# Recognition of an Archaeal PqqD Family Protein by a Minibinder

The target is a PqqD family protein, or possibly one domain of it, from an unclassified member of Candidatus Bathyarchaeota. Its site combines helical surfaces with a strand and neighbouring loops, and mixes hydrophobic side chains with charged and polar ones.

Target sequence: MVLDRLRRKKPKVPPISRSEFLSIRPVRNPNVKWERRESGDILLRIPLAPPKGISKFVLKMFSVNSREKKIIIPDKIGALVWELCDGKRTLKEISETLQKRYKMMSVEAELSLSTYLNNLSKKGLLGFILPEGASERLKKALEEGKT

Starting 70-residue binder: MSSFLSNLGPNGFFKLILRYAGDSPEERREYIKEVEKILEKRIEKRKKKGKPPSKTIEEALKIVREFLAE

The two are predicted to dock like this:
Amino acid sequence: MVLDRLRRKKPKVPPISRSEFLSIRPVRNPNVKWERRESGDILLRIPLAPPKGISKFVLKMFSVNSREKKIIIPDKIGALVWELCDGKRTLKEISETLQKRYKMMSVEAELSLSTYLNNLSKKGLLGFILPEGASERLKKALEEGKT
Amino acid sequence: MSSFLSNLGPNGFFKLILRYAGDSPEERREYIKEVEKILEKRIEKRKKKGKPPSKTIEEALKIVREFLAE
């Protein structure tokens, strides 16, 4: 009984400073084509793999060109976040842009940013470049957080 | 040589925001309490507008409260 509790102990995540975490740089998936439309929203076009067992040769023979999934980012804040995810700006820089543009407090901007980044990441639309000195610690934290 | 991450799971990035919200337990707890207040205000505002409950906001609030209980 007691042995079972001791054996289930999770390893502690090494400490990562807040500033190290905020140095993560989100980056759009380069395979996703996108444009800002005249309405102000963003249209994303995501190429789809052929169905299993069907080659590009077969699709071409039946006059089926590329297949795409379309996603719309309809709101101003989400569209701005998408555009700022260029792999060059850190989370801190994106958050500060939101704070200034929309007069948010830092906690509000970070919460809004996390929501957009979660949703986009779930759909495979962006990834995260980790700071060099913290990358292994962040990977370990993310693996433990998934459980 | 930078490391790269993708596919963080359903609430992975949000949990990281909370985990690294401050460099001391007190700073982190104060930040997480502020997030709780913001989420509760958003729920209240939606109710006043007659909107249905948001599953995203309610999931986030559950996660926040789990962090605060630790």

All structures and binding outcomes described here come from computation, not from measurement. Each candidate makes one or more mutations in the template, the best binder so far, and is compared with it.

## The loop after helix 1

The first candidate carries A21L. Binder Ala21, in the loop after helix 1, makes a backbone hydrogen bond to target Arg18. The candidate ranks far lower, and no reliable bound arrangement emerges. Leucine may be too bulky for this turn, though there are no dependable contacts to confirm it.

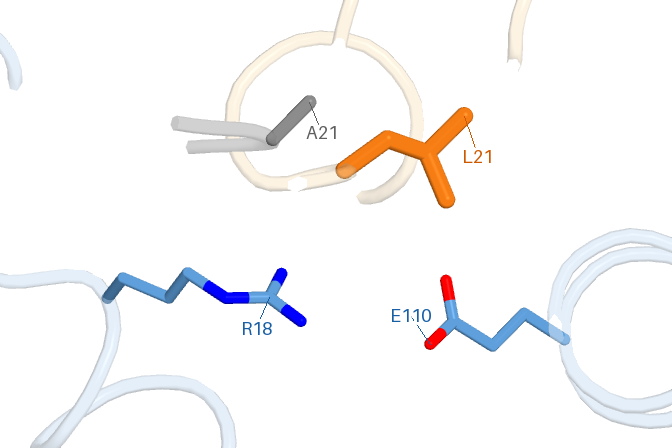
A21L with target Arg18 and Glu110, showing the old side chain in gray, the new one in orange and target residues in blue. Here and below, any dashes link polar atoms that lie close in one sampled model; the discussion ignores those that don't recur across predictions.

A21G removes the methyl group of the same alanine, whose backbone bonds to target Arg18. This candidate outperforms the start in silico and becomes the template. Gly21 keeps the hydrogen bond, so the benefit probably comes from less crowding or from glycine's wider range of backbone angles.

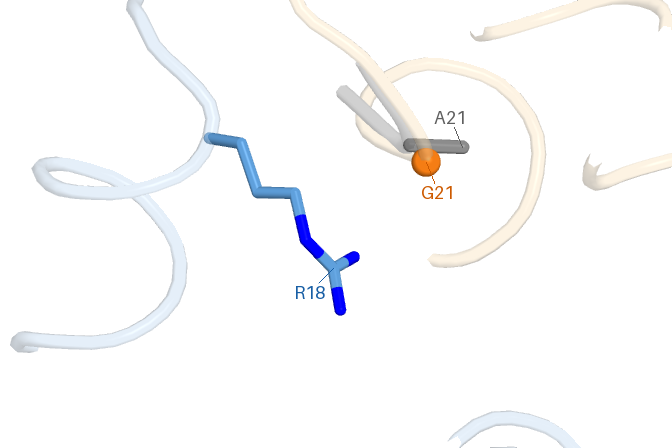
A21G beside target Arg18.

## The N-terminal segment and the helices

Binder Ser3 pairs backbone to backbone with target Leu130 and also rests against it. With S3N, the ranking is essentially unchanged and the template stays. Asn3 keeps the pairing but loses the packing, while binder Phe4 leaves target Val27 and binder Ser2 gains a backbone bond to target Lys139. The main chain seems to matter most at position 3.

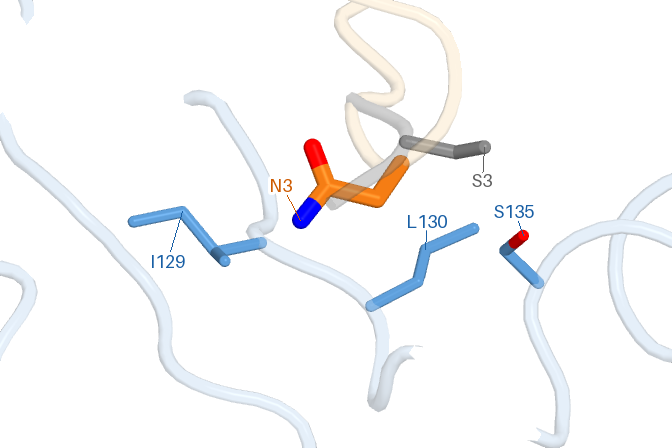
S3N with target Ile129, Leu130 and Ser135.

K15R alters a helix 1 lysine that only grazes target Thr147. The candidate comes out level in the prediction and is not kept. Arg15 finds no lasting partner, as might be expected of a charge-preserving exchange at the rim.

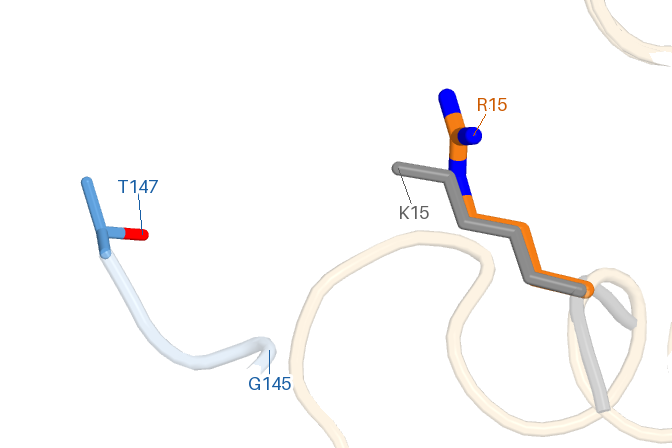
K15R near target Gly145 and Thr147.

In helix 3, binder Ala60 has no regular contact with the target. The A60E candidate ranks higher and becomes the template. Glu60 reaches target Thr115 and forms a hydrogen bond, and binder Arg42 gains a salt bridge with target Glu108. The longer side chain apparently recruits helix 3 to the interface, its carboxylate suiting the threonine hydroxyl.

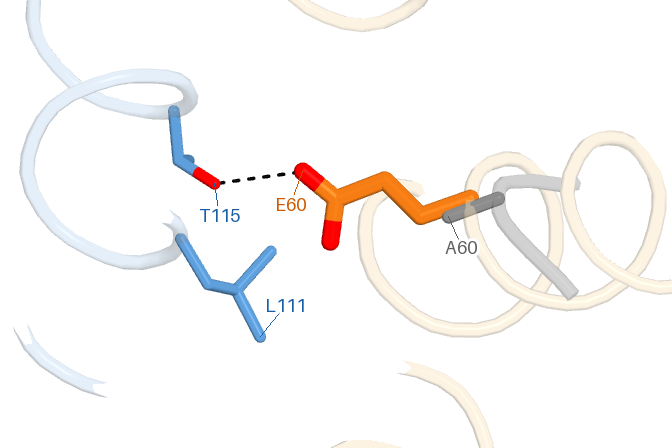
A60E with target Leu111 and Thr115.

F4V/Y20N replaces two aromatic residues. Binder Phe4 lies against target Val27, Gly127 and Phe128; binder Tyr20 covers target Pro14, Ile16 and Phe21 and makes a backbone bond to Arg18. The pair ranks about the same, leaving the template in place. Val4 retains only target Gly127, while Asn20 keeps its Phe21 and Arg18 contacts and bonds to the Ile16 backbone. New polar contacts may offset the lost packing.

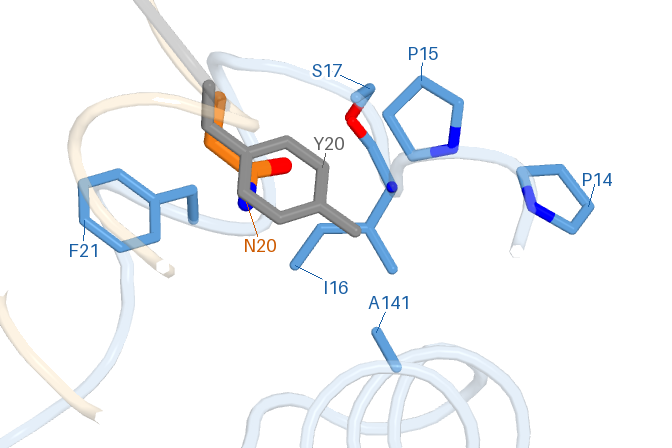
Y20N, from F4V/Y20N, with target Pro14, Pro15, Ile16, Ser17, Phe21 and Ala141.

S3N/G22A changes the serine paired with target Leu130 and a loop glycine that brushes target Arg18. The candidate comes out ahead in the prediction, and both mutations enter the template. Asn3 keeps the backbone pairing, and Ala22 still hardly meets Arg18. Elsewhere, binder Phe4 and Phe14 gain backbone bonds to target Lys139 and Asn118, respectively, although binder Leu16 and Tyr20 lose contacts. S3N was neutral on an earlier template, which hints that alanine helps by steadying the loop, but G22A is not tested alone.

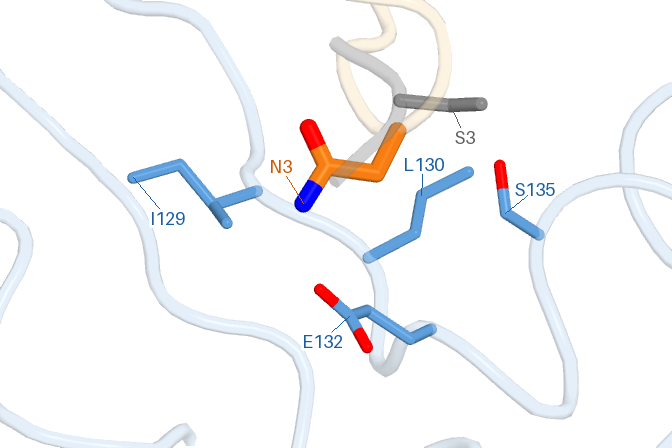
S3N, from S3N/G22A, with target Ile129, Leu130, Glu132 and Ser135.

S2K/S6I acts on binder Ser2, which makes backbone bonds to target Ser135 and Lys139, and binder Ser6, which has no stable partner. The ranking barely moves, and neither mutation is kept. Lys2 holds only the Lys139 bond, and Ile6 merely skims target Leu126, Gly127 and Lys146. These side chains seem to contribute little.

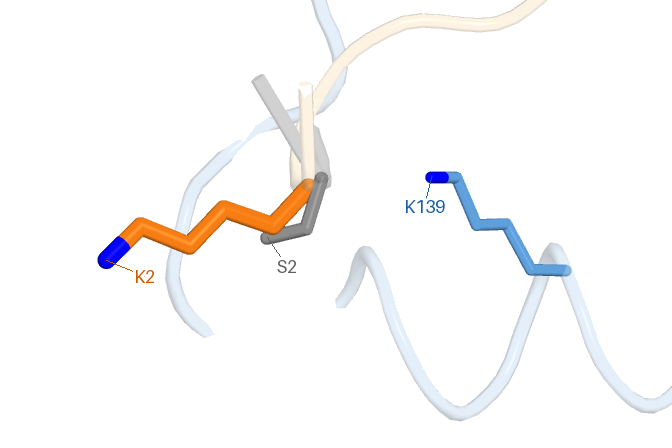
S2K, from S2K/S6I, beside target Lys139.

## Helix 2 and the preceding loop

E34K reverses the charge of a helix 2 glutamate that leans on target Val107. It ranks neither better nor worse, so Glu34 remains. Lys34 leans on the same valine, suggesting that this contact uses the hydrocarbon stem common to both side chains.

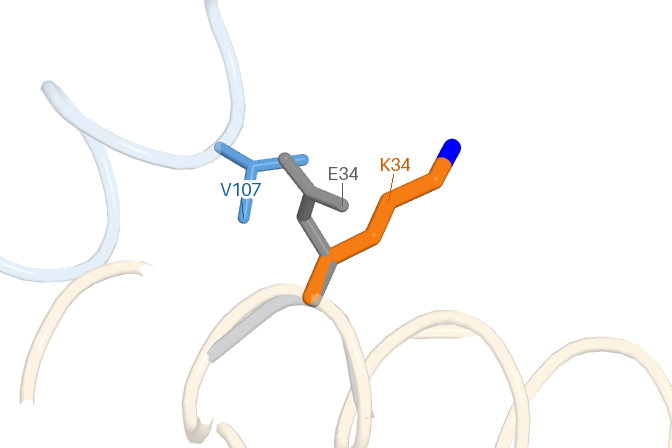
E34K beside target Val107.

Binder Tyr31, also in helix 2, packs against target Val107 and Glu110 and hydrogen-bonds to the latter. Y31K underperforms the template by a wide margin in silico. Lys31 still touches Val107 and forms a salt bridge with Glu110, but its positive charge lies close to target Arg18. Several distant backbone bonds also disappear. The salt bridge seems a poor substitute for the ring and hydroxyl, and repulsion may add to the cost.

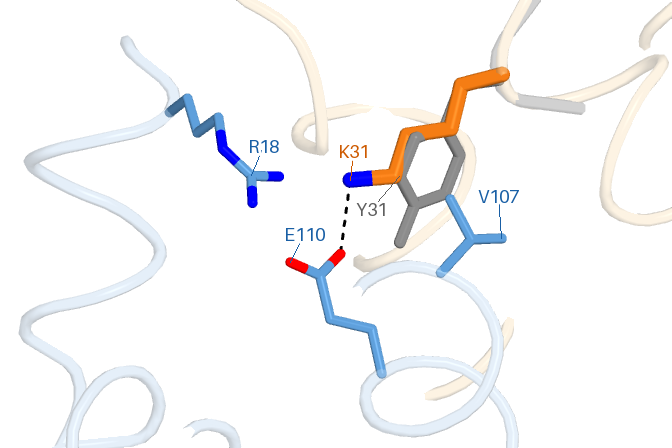
Y31K with target Arg18, Val107 and Glu110.

D23L replaces a loop aspartate that contacts target Ser17 and Arg18 and hydrogen-bonds to the Arg18 backbone. The candidate falls far behind in the prediction. Leu23 still lies against Arg18, but the Ser17 contact and the hydrogen bond are gone. A small, polar acceptor probably anchors this loop in a way that a hydrocarbon side chain cannot.

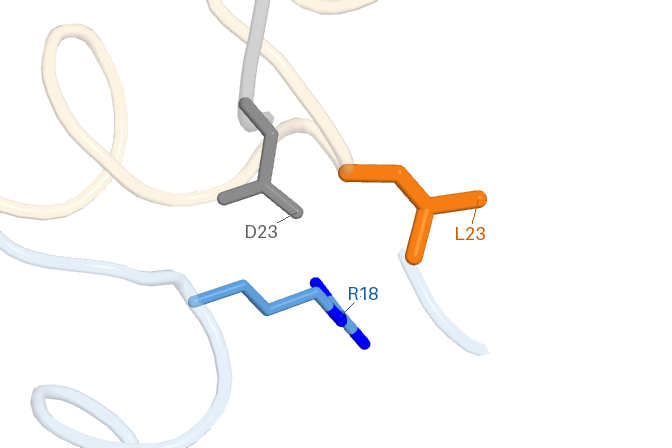
D23L beside target Arg18, with the previous binder laid onto the new pose.

## Hydrophobic patches and flanking loops

In L5K/E34D, binder Leu5 is the residue paired with the backbone of target Phe128 and packed against Leu130 and Leu142, while binder Glu34 rests on target Val107. The candidate ranks lower. Lys5 preserves the pairing and the Leu142 contact but loses Leu130, and Asp34 scarcely reaches Val107. Either a charge in a hydrophobic patch or a shortened stem could be responsible.

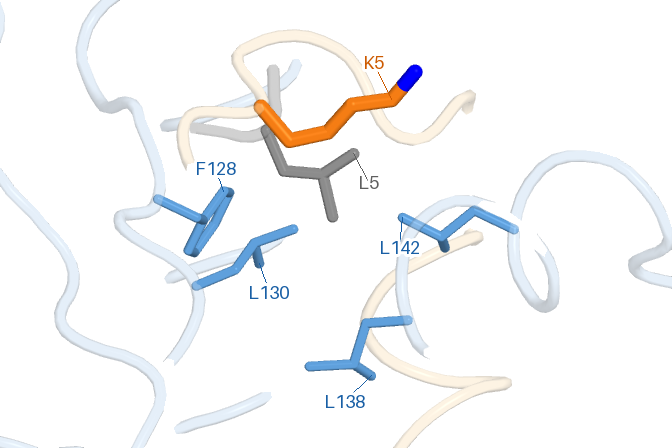
L5K, from L5K/E34D, with target Phe128, Leu130, Leu138 and Leu142.

F13G/R42I involves helices 1 and 2. Binder Phe13 nestles among target Phe21, Leu91, Ser114, Leu117, Asn118 and Phe128, with a backbone bond to Asn118. Binder Arg42 forms a salt bridge with target Glu108, lies on Leu111 and hydrogen-bonds to Ser112. This candidate underperforms in silico. Gly13 only brushes Ser114 and Asn118, and Ile42 has no persistent contact. Both the emptied pocket and the lost polar network are plausible causes, and their shares cannot be separated.

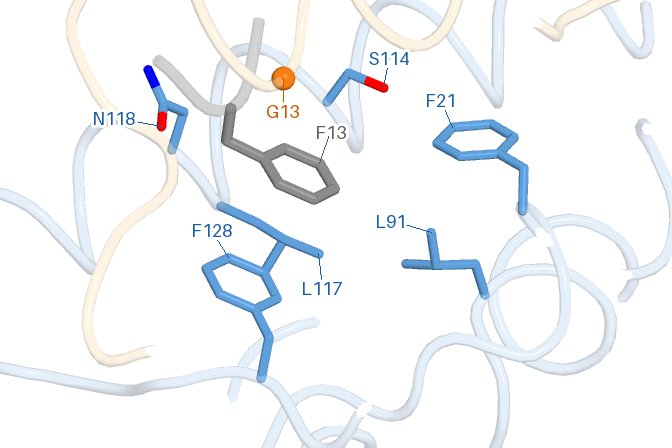
F13G, from F13G/R42I, with target Phe21, Leu91, Ser114, Leu117, Asn118 and Phe128.

G21E returns to the loop glycine whose backbone bonds to target Arg18. The candidate ranks far worse. The binder shifts on the target, with Glu21 now against target Pro15 and paired with the Ile16 backbone, and several N-terminal contacts are lost. Taken with the leucine, alanine and glycine results, this suggests that the turn has little room for a side chain, charged or not.

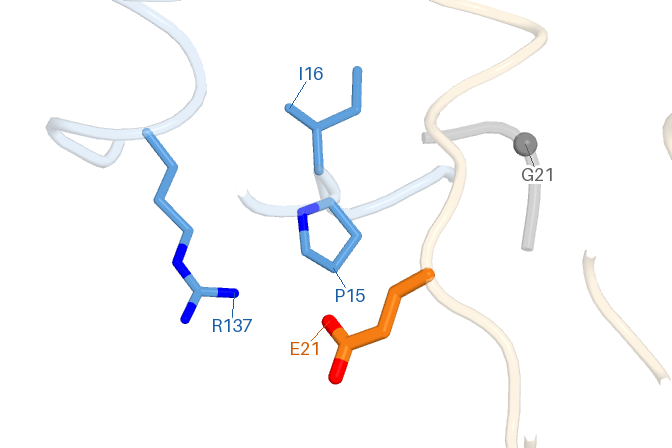
G21E with target Pro15, Ile16 and Arg137, the previous binder laid onto the new pose.

Binder Pro10, in the loop before helix 1, makes a backbone bond to target Asn118. P10Y comes out even in the prediction and is not carried forward. Tyr10 makes no sustained contact, but neighbouring binder Asn11 now bonds to Asn118, perhaps compensating.

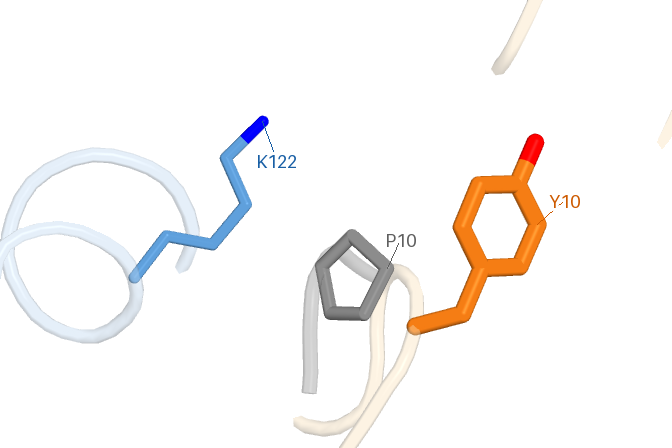
P10Y near target Lys122.

Y31L puts an aliphatic side chain in place of the tyrosine that engages target Val107 and Glu110. It ranks much lower than the template. Leu31 keeps Val107 but loses both the packing and the hydrogen bond with Glu110. Since leucine adds no charge, repulsion alone cannot account for this position's sensitivity; tyrosine's combination of ring and hydroxyl is the likelier requirement.

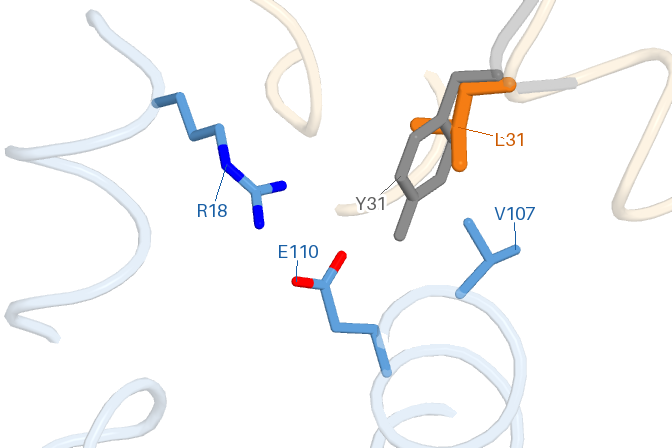
Y31L with target Arg18, Val107 and Glu110.

F13T/L39K changes the pocket-filling binder Phe13 together with binder Leu39, a helix 2 residue resting on target Leu111. The candidate comes out far behind in the prediction. Thr13 touches target Ser114 and Phe128 and bonds to the Ser114 backbone, but leaves most of the pocket vacant. Lys39 still reaches Leu111, now bringing a charge to a hydrophobic surface. Either could contribute, and neither is tested alone.

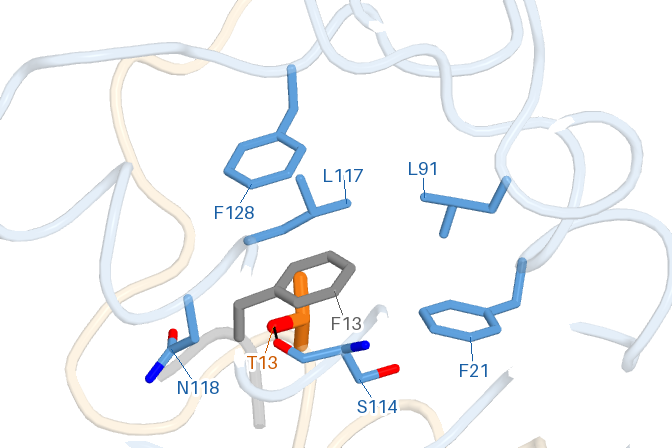
F13T, from F13T/L39K, with target Phe21, Leu91, Ser114, Leu117, Asn118 and Phe128.

P10D introduces an acid at the proline whose backbone bonds to target Asn118. The ranking holds steady, and the template is retained. Asp10 makes the same backbone bond. As with tyrosine, the identity of this side chain appears to matter little.

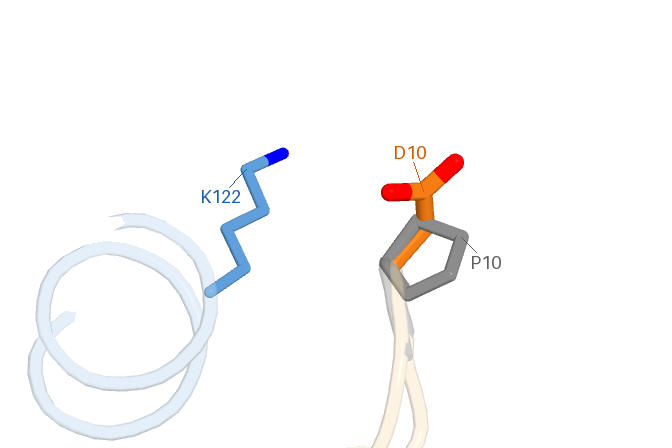
P10D near target Lys122.

## What the target favors

The best design carries S3N/A21G/G22A/A60E. It ranks far higher than the start in silico, and its interface is predicted with confidence.

Final binder sequence: MSNFLSNLGPNGFFKLILRYGADSPEERREYIKEVEKILEKRIEKRKKKGKPPSKTIEEELKIVREFLAE

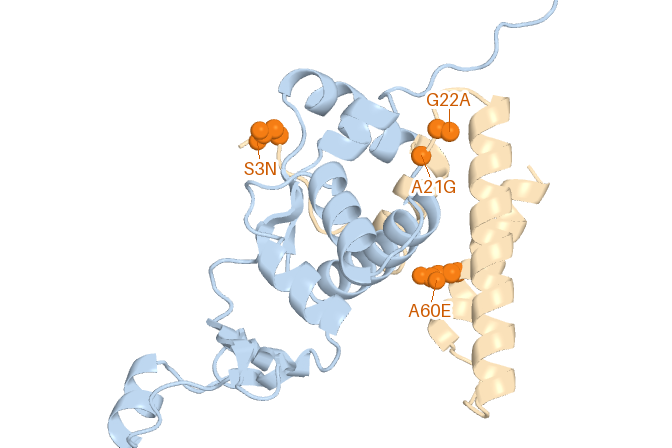
The whole final complex, with the target in pale blue, the binder in pale orange and side chains that differ from the start as orange spheres.

Around target Arg18, the predictions favor glycine at binder position 21 and aspartate at 23. They favor tyrosine at 31, spanning target Val107 and Glu110, and glutamate at 60, reaching target Thr115. Asn3 and Ala22 are favored as a pair.

The modelled hydrophobic core places binder Phe13 in the pocket by target Phe21 and Phe128, with binder Phe14, Val35, Ile38 and Leu39 over target Leu111. Binder Leu5 pairs with the target strand, and binder Arg42 meets target Glu108. The case for keeping Leu5, Phe13, Leu39 and Arg42 rests on contacts and double mutations, so their individual importance is less certain. Binder positions 10 and 15 tolerate the changes tried, and 34 accepts a long side chain of either charge.

The predictions argue against large side chains at binder position 21, leucine at 23, and lysine or leucine at 31. More tentatively, they disfavor shrinking Phe13 or putting charges on the hydrophobic contacts at 5 and 39.